# A minibinder for a bacterial YgjP-like protein

The target was a bacterial YgjP-like metallopeptidase domain-containing protein, and the binder had 64 residues.

Target sequence: MLVVHTKILQDRTKQEQEVAYTIRKSKRTKSVSLTVHADGTVVVTLPFRAMDSIAAAFVREKEEWLLRRMNYFRKFENTALVSLTRKDYLKNKERARALAHERIEHFNFLYKYSYNSVSIRDQKTCWGSCSSKKNLSFNYKIVFISEALRDYVIVHELCHLQELNHSKNFWALVARTIPNYKECKKELGRIL

Starting binder: MEELPEEDYVFISFPRLKRLGDGRYAPVFQEWLVPKDKAERFRAYVRTRPDRPLTEEEADEVLR

Backbone model:
């Protein structure tokens, strides 16, 4: 059962602010956590047997942190979606590049294909690509998906170095290292 | 107990990226109350995980 609670909090630059939060109790956790979403929603997760007063104590203890996060989201409503997308890309681009090179090296020990370059992109419609000039590209979001799905993306583009089309031969190459590629393909289509 | 157990616990905060229904990502801020003797193990675990929000099951696993 979700119950909305309201707490009046005070920061150093304002006298009082009203904060609405939801308490979520779970039988599967012994942990206490606080989550602030970009839409301003605040959720406190408690163990099933914990008293609701623990949530109020948590909110009070983290009052200044909570107000700063909520004010952060309020200040960049419409432009935040654009800025966050670019900031997320810039923040994660080099991590994604290092990951891609590491996994390419791992799988290419088997495949032994030559390629020209590896680049990281922020694309809305695909996880990766391989050009006819053997330039590989990968979506920076590969750092946010499971290792199995990430490795499928890597192997998919590596196998395009040999087979540009999605022929039976192409899928046979992919299956050498990713036998469950059909499941990976389906799941990745749901993410993007 | 009506109060948080502060003496043996620490707060560990980190940002994450939540996937929206339209496929875009939005930041979320998570904060967990973690036993002091497991704080470094928890921090190390968080550093190695994907940026999606940490689940209750994952937290419980690392905290035992």
């Amino acid at each position: 059962m979700l119950v909305v609670h309201t707490k009046i909090l005070q920061d150093r630059t304002k006298q009082e602010q009203e904060v609405a939060y939801t308490i979520r109790k779970s039988k599967r956790t012994k942990s206490v956590s606080l989550t602030v979403h970009a839409d301003g929603t605040v959720v406190v997760t408690l163990p099933f047997r914990a008293m609701d007063s623990i949530a109020a104590a948590f909110v009070r203890e983290k009052e200044e942190w909570l107000l700063r996060r909520m004010n952060y989201f309020r200040k960049f409503e419409n432009t935040a979606l654009v800025s966050l997308t670019r900031k997320d890309y810039l923040k994660n681009k080099e991590r994604a590049r290092a990951l891609a090179h590491e996994r390419i090296e791992h799988f290419n020990f088997l495949y032994k294909y030559s390629y020209n370059s590896v680049s990281i992109r922020d694309q809305k419609t695909c996880w990766g690509s391989c050009s006819s000039k053997k330039n590989l590209s990968f979506n920076y979001k590969i750092v946010f998906i499971s290792e199995a799905l990430r490795d499928y993306v890597i192997v998919h583009e590596l196998c395009h170095l040999q087979e540009l089309n999605h022929s039976k031969n192409f899928w046979a190459l992919v299956a050498r290292t990713i036998p469950n590629y059909k499941e990976c393909k389906k799941e990745l289509g749901r993410i993007l | 107990m009506e109060e948080l157990p502060e003496e043996d616990y620490v707060f560990i905060s980190f940002p994450r990226l939540k996937r929206l229904g339209d496929g875009r990502y939005a930041p979320v801020f998570q904060e967990w109350l973690v036993p002091k003797d497991k704080a470094e193990r928890f921090r190390a675990y968080v550093r190695t995980r994907p940026d999606r929000p940490l689940t209750e099951e994952e937290a419980d696993e690392v905290l035992r």

The target's site comprised an exposed strand edge from Val32 to Val36, a helical face bearing Phe58, Lys62, Trp65, Tyr72 and Phe73, and a basic stretch around Arg24, Arg28 and Lys30. All structures and binding effects here came from prediction, not measurement. Each mutant was made from the incumbent, the best design so far, and compared with it.

## 1. Glu31 to Pro

The binder's Glu31, in its second strand, hydrogen-bonded backbone to backbone with target Leu34, lay against Phe58 and Trp65, and formed a salt bridge with Lys62. In a word, the prediction for proline was worse, and by a wide margin. No reliable complex emerged. Proline lacks an amide hydrogen and distorts strands, so it probably broke the pairing.

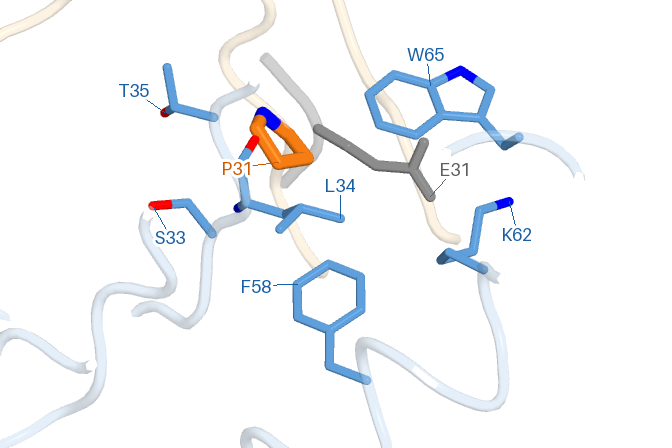
Glu31 to Pro near target Leu34, Phe58, Lys62 and Trp65, with the old side chain gray, the new one orange and target residues blue. Only one of the repeated predictions is pictured each time, with dashes for its possible hydrogen bonds; only those that persist from model to model count as bonds in the text.

## 2. Pro27 to Lys and Thr48 to Ser

Binder Pro27, in the second strand, rested on target Phe73; Thr48, in the first helix, had no lasting contact. Following these swaps, the binder was predicted to bind more strongly, and the mutant became the incumbent. Lys27 lay along target Tyr72 and Phe73 and hydrogen-bonded to Tyr72, while Ser48 stayed clear. The pose shifted, bringing binder Met1 to target Met51 and Ile54. Lysine's long stem and polar tip plausibly suited the tyrosine, but neither swap was tested alone.

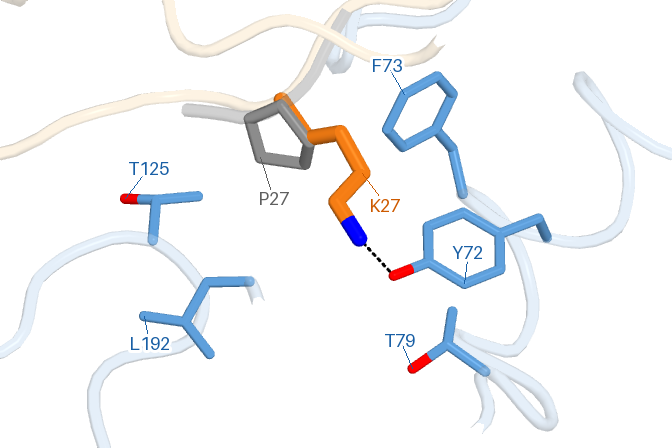
Pro27 to Lys beside target Tyr72 and Phe73.

## 3. Arg47 to Tyr and Asp51 to Leu

Neither binder Arg47, in the first helix, nor Asp51, in a loop, touched the target consistently. With the incumbent as baseline, the swaps left predicted affinity about level, and were not kept. Although the pose moved, neither new side chain found a partner, which probably explained the indifference.

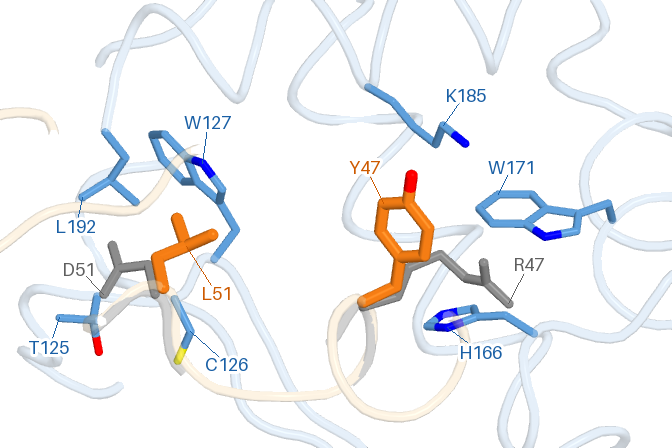
Arg47 to Tyr and Asp51 to Leu, with target Trp127, His166 and Trp171 among the residues drawn.

## 4. Trp32 to Phe

Binder Trp32, in the second strand, covered target Ser31 and Ser33. With phenylalanine there, the modelled binder bound about as before, and the incumbent stayed. The smaller ring reached only Ser33, suggesting that the full indole added little against these small polar residues.

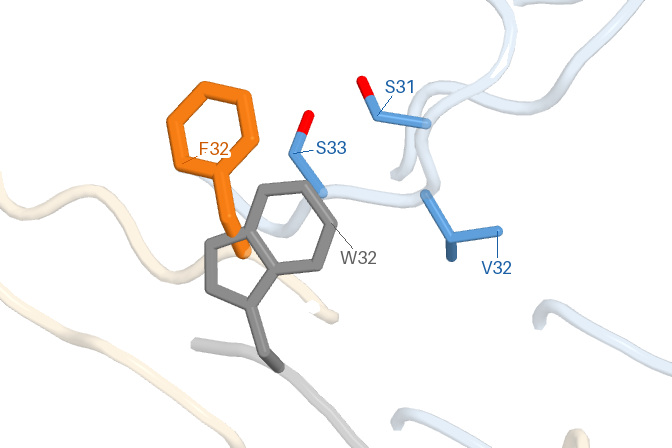
Trp32 to Phe opposite target Ser31, Val32 and Ser33.

## 5. Gln30 to Tyr and Leu63 to His

Binder Gln30, in the second strand, grazed target Leu34, Thr35 and Trp65; Leu63, in the second helix, grazed Ser31. What this mutant did to predicted binding was reduce it sharply, and it was dropped. Its placement on the target was uncertain. Tyrosine might have crowded the paired strands, or histidine unsettled the helix; the two could not be separated.

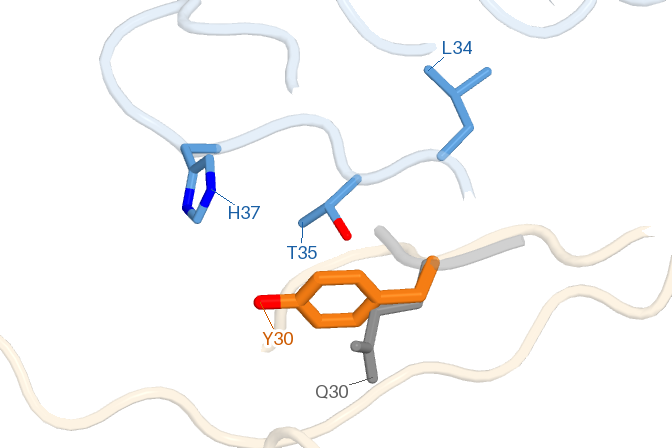
Gln30 to Tyr near target Leu34, Thr35 and His37.

## 6. Val28 to Tyr

Binder Val28, in the second strand, only brushed target Thr35, Val36, His37 and Phe73. The computed verdict on tyrosine was much worse, with no dependable docking. Valine is compact and favors strands, so it may have supported the pairing more than its light contacts implied.

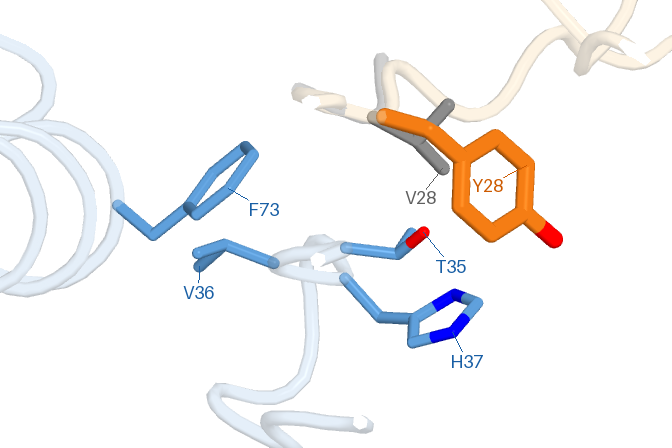
Val28 to Tyr beside target Thr35, Val36, His37 and Phe73.

## 7. Ser13 to Tyr and Lys27 to Arg

Binder Ser13, in the first strand, sat against target Trp65, and Lys27 engaged Tyr72 and Phe73. After these swaps, the binder was expected to bind far more weakly, so both were discarded. No convincing arrangement was found. A ring replacing the small serine could have collided with Trp65, though the arginine might also have been responsible.

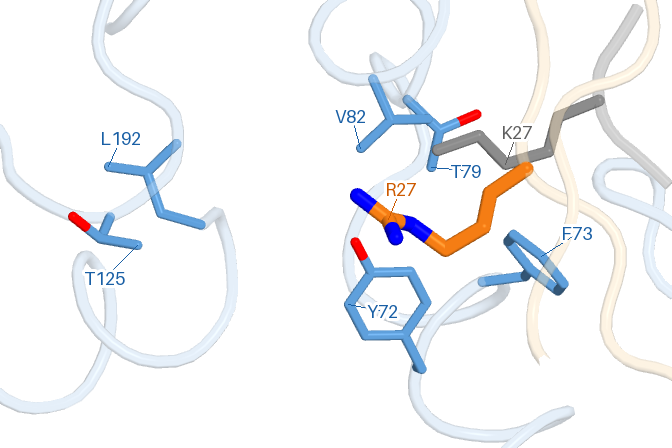
Lys27 to Arg near target Tyr72 and Phe73.

## 8. Leu17 to Lys

Binder Leu17, in the first strand, made no persistent target contact. Against the incumbent, lysine held predicted affinity near baseline and was not adopted. It also stayed off the target, presumably leaving its charge in solvent.

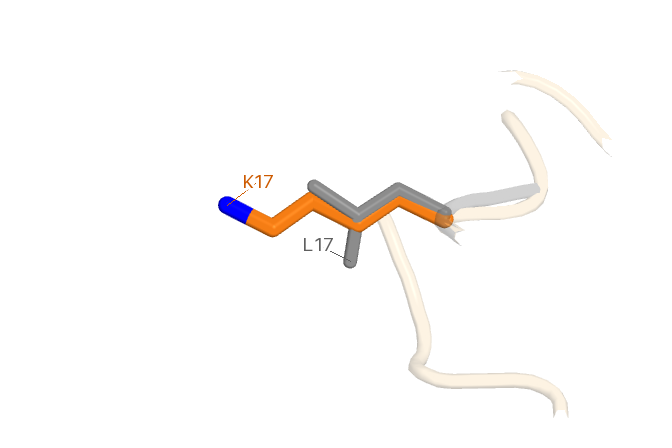
Leu17 to Lys, with no target residue close enough to draw.

## 9. Val28 to Glu

This swap again replaced the binder valine that skimmed target Thr35 to His37 and Phe73. With glutamate, the modelled binder bound far less readily, and valine stayed. The complex was again poorly defined. Since an aromatic and an acid both fared badly, valine's compact, branched shape was probably what mattered.

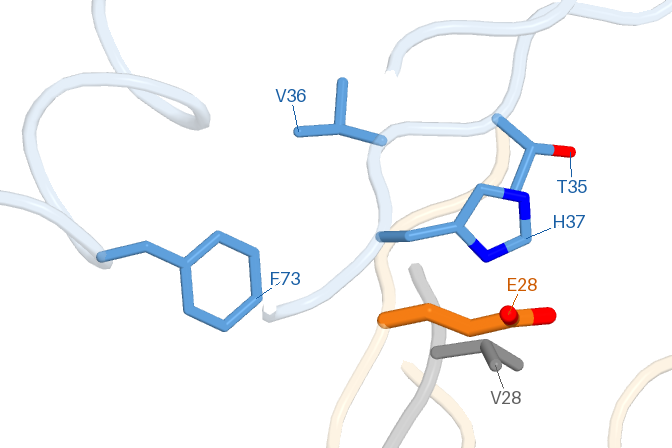
Val28 to Glu beside target Thr35, Val36, His37 and Phe73.

## 10. Arg19 to Lys and Leu33 to Phe

Binder Arg19, in the first strand, had no regular partner; Leu33, in the second, met target Val32 through both backbone hydrogen bonding and side-chain packing. The mutant did essentially nothing to predicted binding and was set aside. Lys19 remained free, while Phe33 kept the Val32 contacts and reached target Phe58. In the shifted pose, binder Met1 left target Met51 and Ile54, so gains and losses may have cancelled.

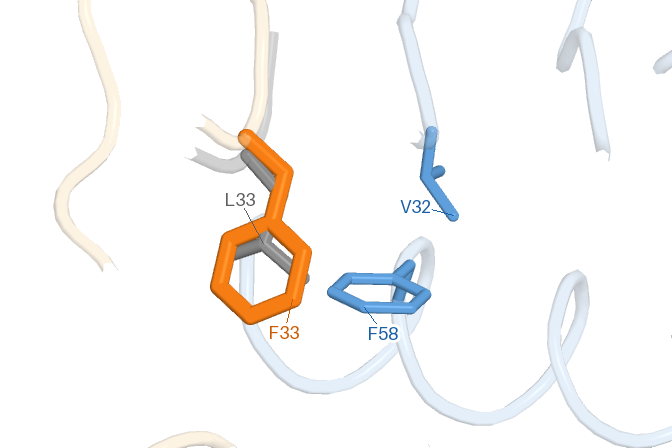
Leu33 to Phe near target Val32 and Phe58.

## 11. Glu31 to Met

Besides pairing with target Leu34 and lying against Phe58, the incumbent's Glu31 had a salt bridge to Lys62 and a hydrogen bond to Trp65. Summed up briefly, the prediction for methionine was much better, and this mutant became the incumbent. The pose adjusted, and binder Leu4 regained contact with target Phe58. Met31 gave up the polar side-chain bonds but kept the backbone pairing and the packing against Phe58, Lys62 and Trp65. Two aromatic rings and a lysine stem make greasy surroundings, where shedding water from a carboxylate probably cost more than the salt bridge repaid.

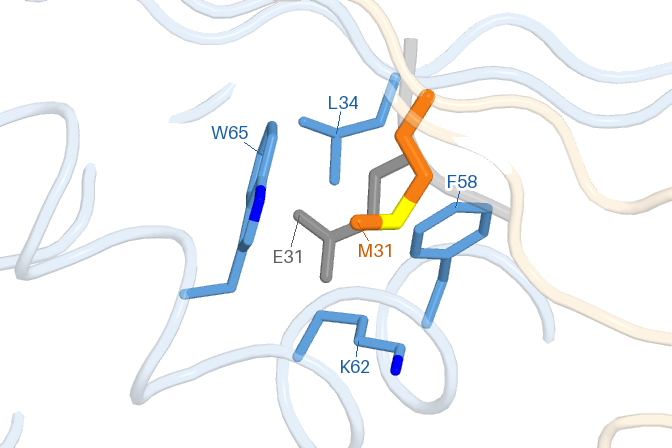
Glu31 to Met among target Leu34, Phe58, Lys62 and Trp65.

## 12. Glu56 to Lys and Asp60 to Lys

In the binder's second helix, Glu56 formed a salt bridge with target Arg24, hydrogen-bonded to Ser26 and touched Thr29 and Thr45. Asp60 hydrogen-bonded to Thr29, Ser31 and the Lys30 backbone. Following the double reversal, predicted binding was far weaker, and the acids were retained. Lys56 merely leaned on Ser26, and Lys60 hardly reached Arg28. The polar network was gone, and positive charges facing a basic loop likely added repulsion, though each swap's share was unknown.

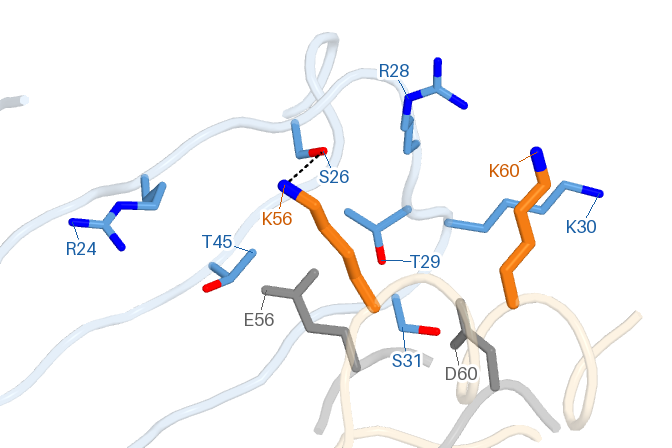
Glu56 to Lys and Asp60 to Lys facing target Arg24, Ser26, Arg28, Thr29, Lys30 and Ser31.

## 13. Asp51 to Phe

The binder's loop residue Asp51 had no stable target contact. Relative to the incumbent, phenylalanine left computed affinity about unchanged and was not carried forward. The ring did reach target Arg95 and Phe144, outside the main site; the contacts did not explain why this brought no gain.

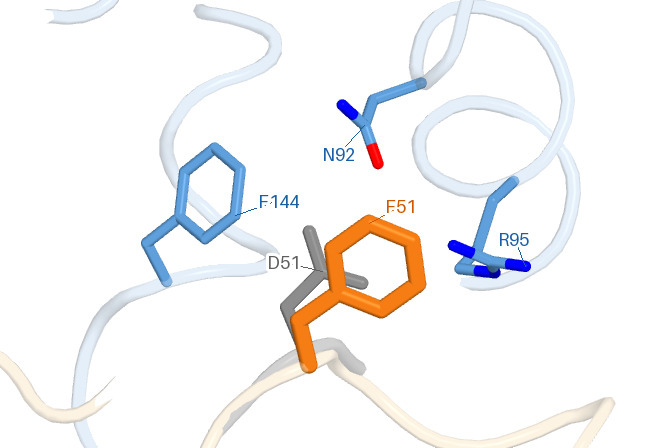
Asp51 to Phe near target Asn92, Arg95 and Phe144.

## 14. Trp32 to His

Binder Trp32 still lay over target Ser31 and Ser33. Carrying histidine instead, the binder was predicted to bind much as before, so tryptophan remained. Like phenylalanine, histidine touched only Ser33, suggesting that ring size and polarity mattered little here.

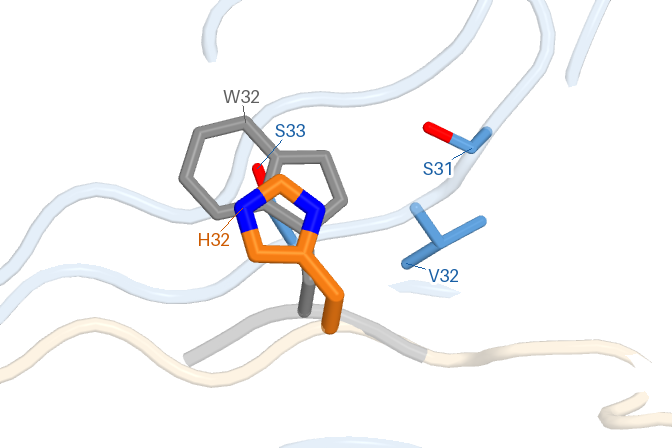
Trp32 to His opposite target Ser31, Val32 and Ser33.

## 15. Leu33 to Tyr and Ala59 to Asp

Binder Leu33 paired with and nestled against target Val32, while Ala59, in the second helix, brushed Ser31. This mutant cut predicted binding steeply and was rejected. Tyr33 kept the backbone bond but lost the packing, and Asp59 had no lasting contact. The pose shifted, and binder Glu56 lost target Ser26, Thr29 and Thr45. Phenylalanine had been tolerated at position 33, so the tyrosine hydroxyl or the new aspartate seemed likelier causes than bulk alone.

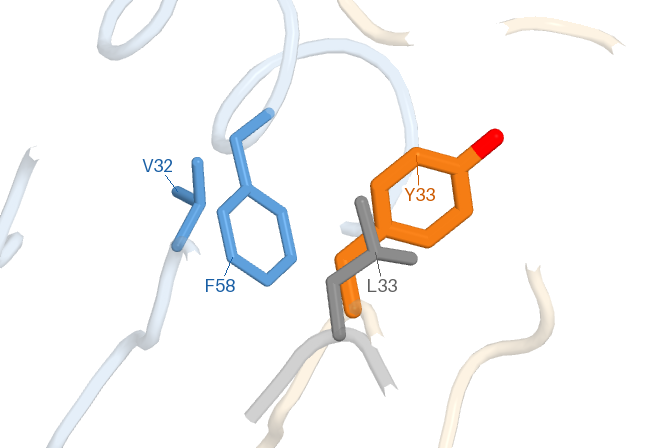
Leu33 to Tyr near target Val32 and Phe58.

## What this target wants from a binder

The best design was the mutant from trial 11, carrying Pro27 to Lys, Glu31 to Met and Thr48 to Ser. Its predicted binding far exceeded the starting design's, and its interface was modelled with confidence.

Final binder: MEELPEEDYVFISFPRLKRLGDGRYAKVFQMWLVPKDKAERFRAYVRSRPDRPLTEEEADEVLR

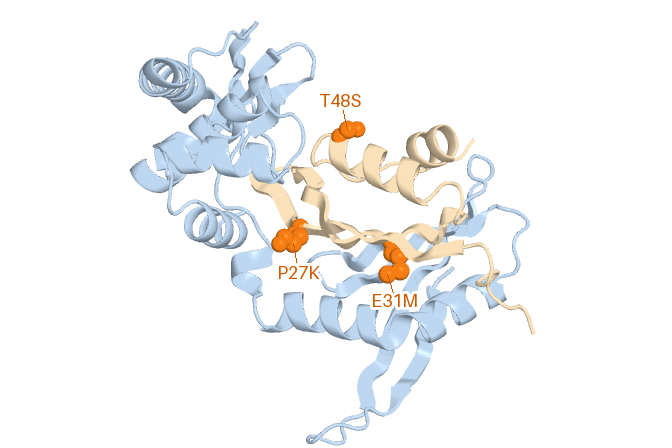
The final complex, with the target pale blue, the binder pale orange and the side chains changed from the start as orange spheres.

The predictions favored a binder strand whose Phe29, Met31 and Leu33 paired with target Val36, Leu34 and Val32. They preferred flexible, nonpolar methionine at binder position 31, between target Phe58 and Trp65, along with compact valine at 28 and a hydrocarbon side chain at 33. Lys27 against target Tyr72 appeared helpful, though it was never isolated. Binder Leu4, Phe11 and Phe29 covered the target's helical face but went untested. At the basic stretch, the models favored acidic binder residues Glu56 and Asp60, joined in the final complex by Glu57 pairing with target Arg28.

Binder position 32 accepted other rings, and the swaps at 17, 19, 47 and 51 made little difference. The predictions argued against proline at 31, tyrosine or glutamate at 28, and lysines facing the basic loop. Tyrosine at 13, 30 or 33 was also suspect, although each came with a second swap.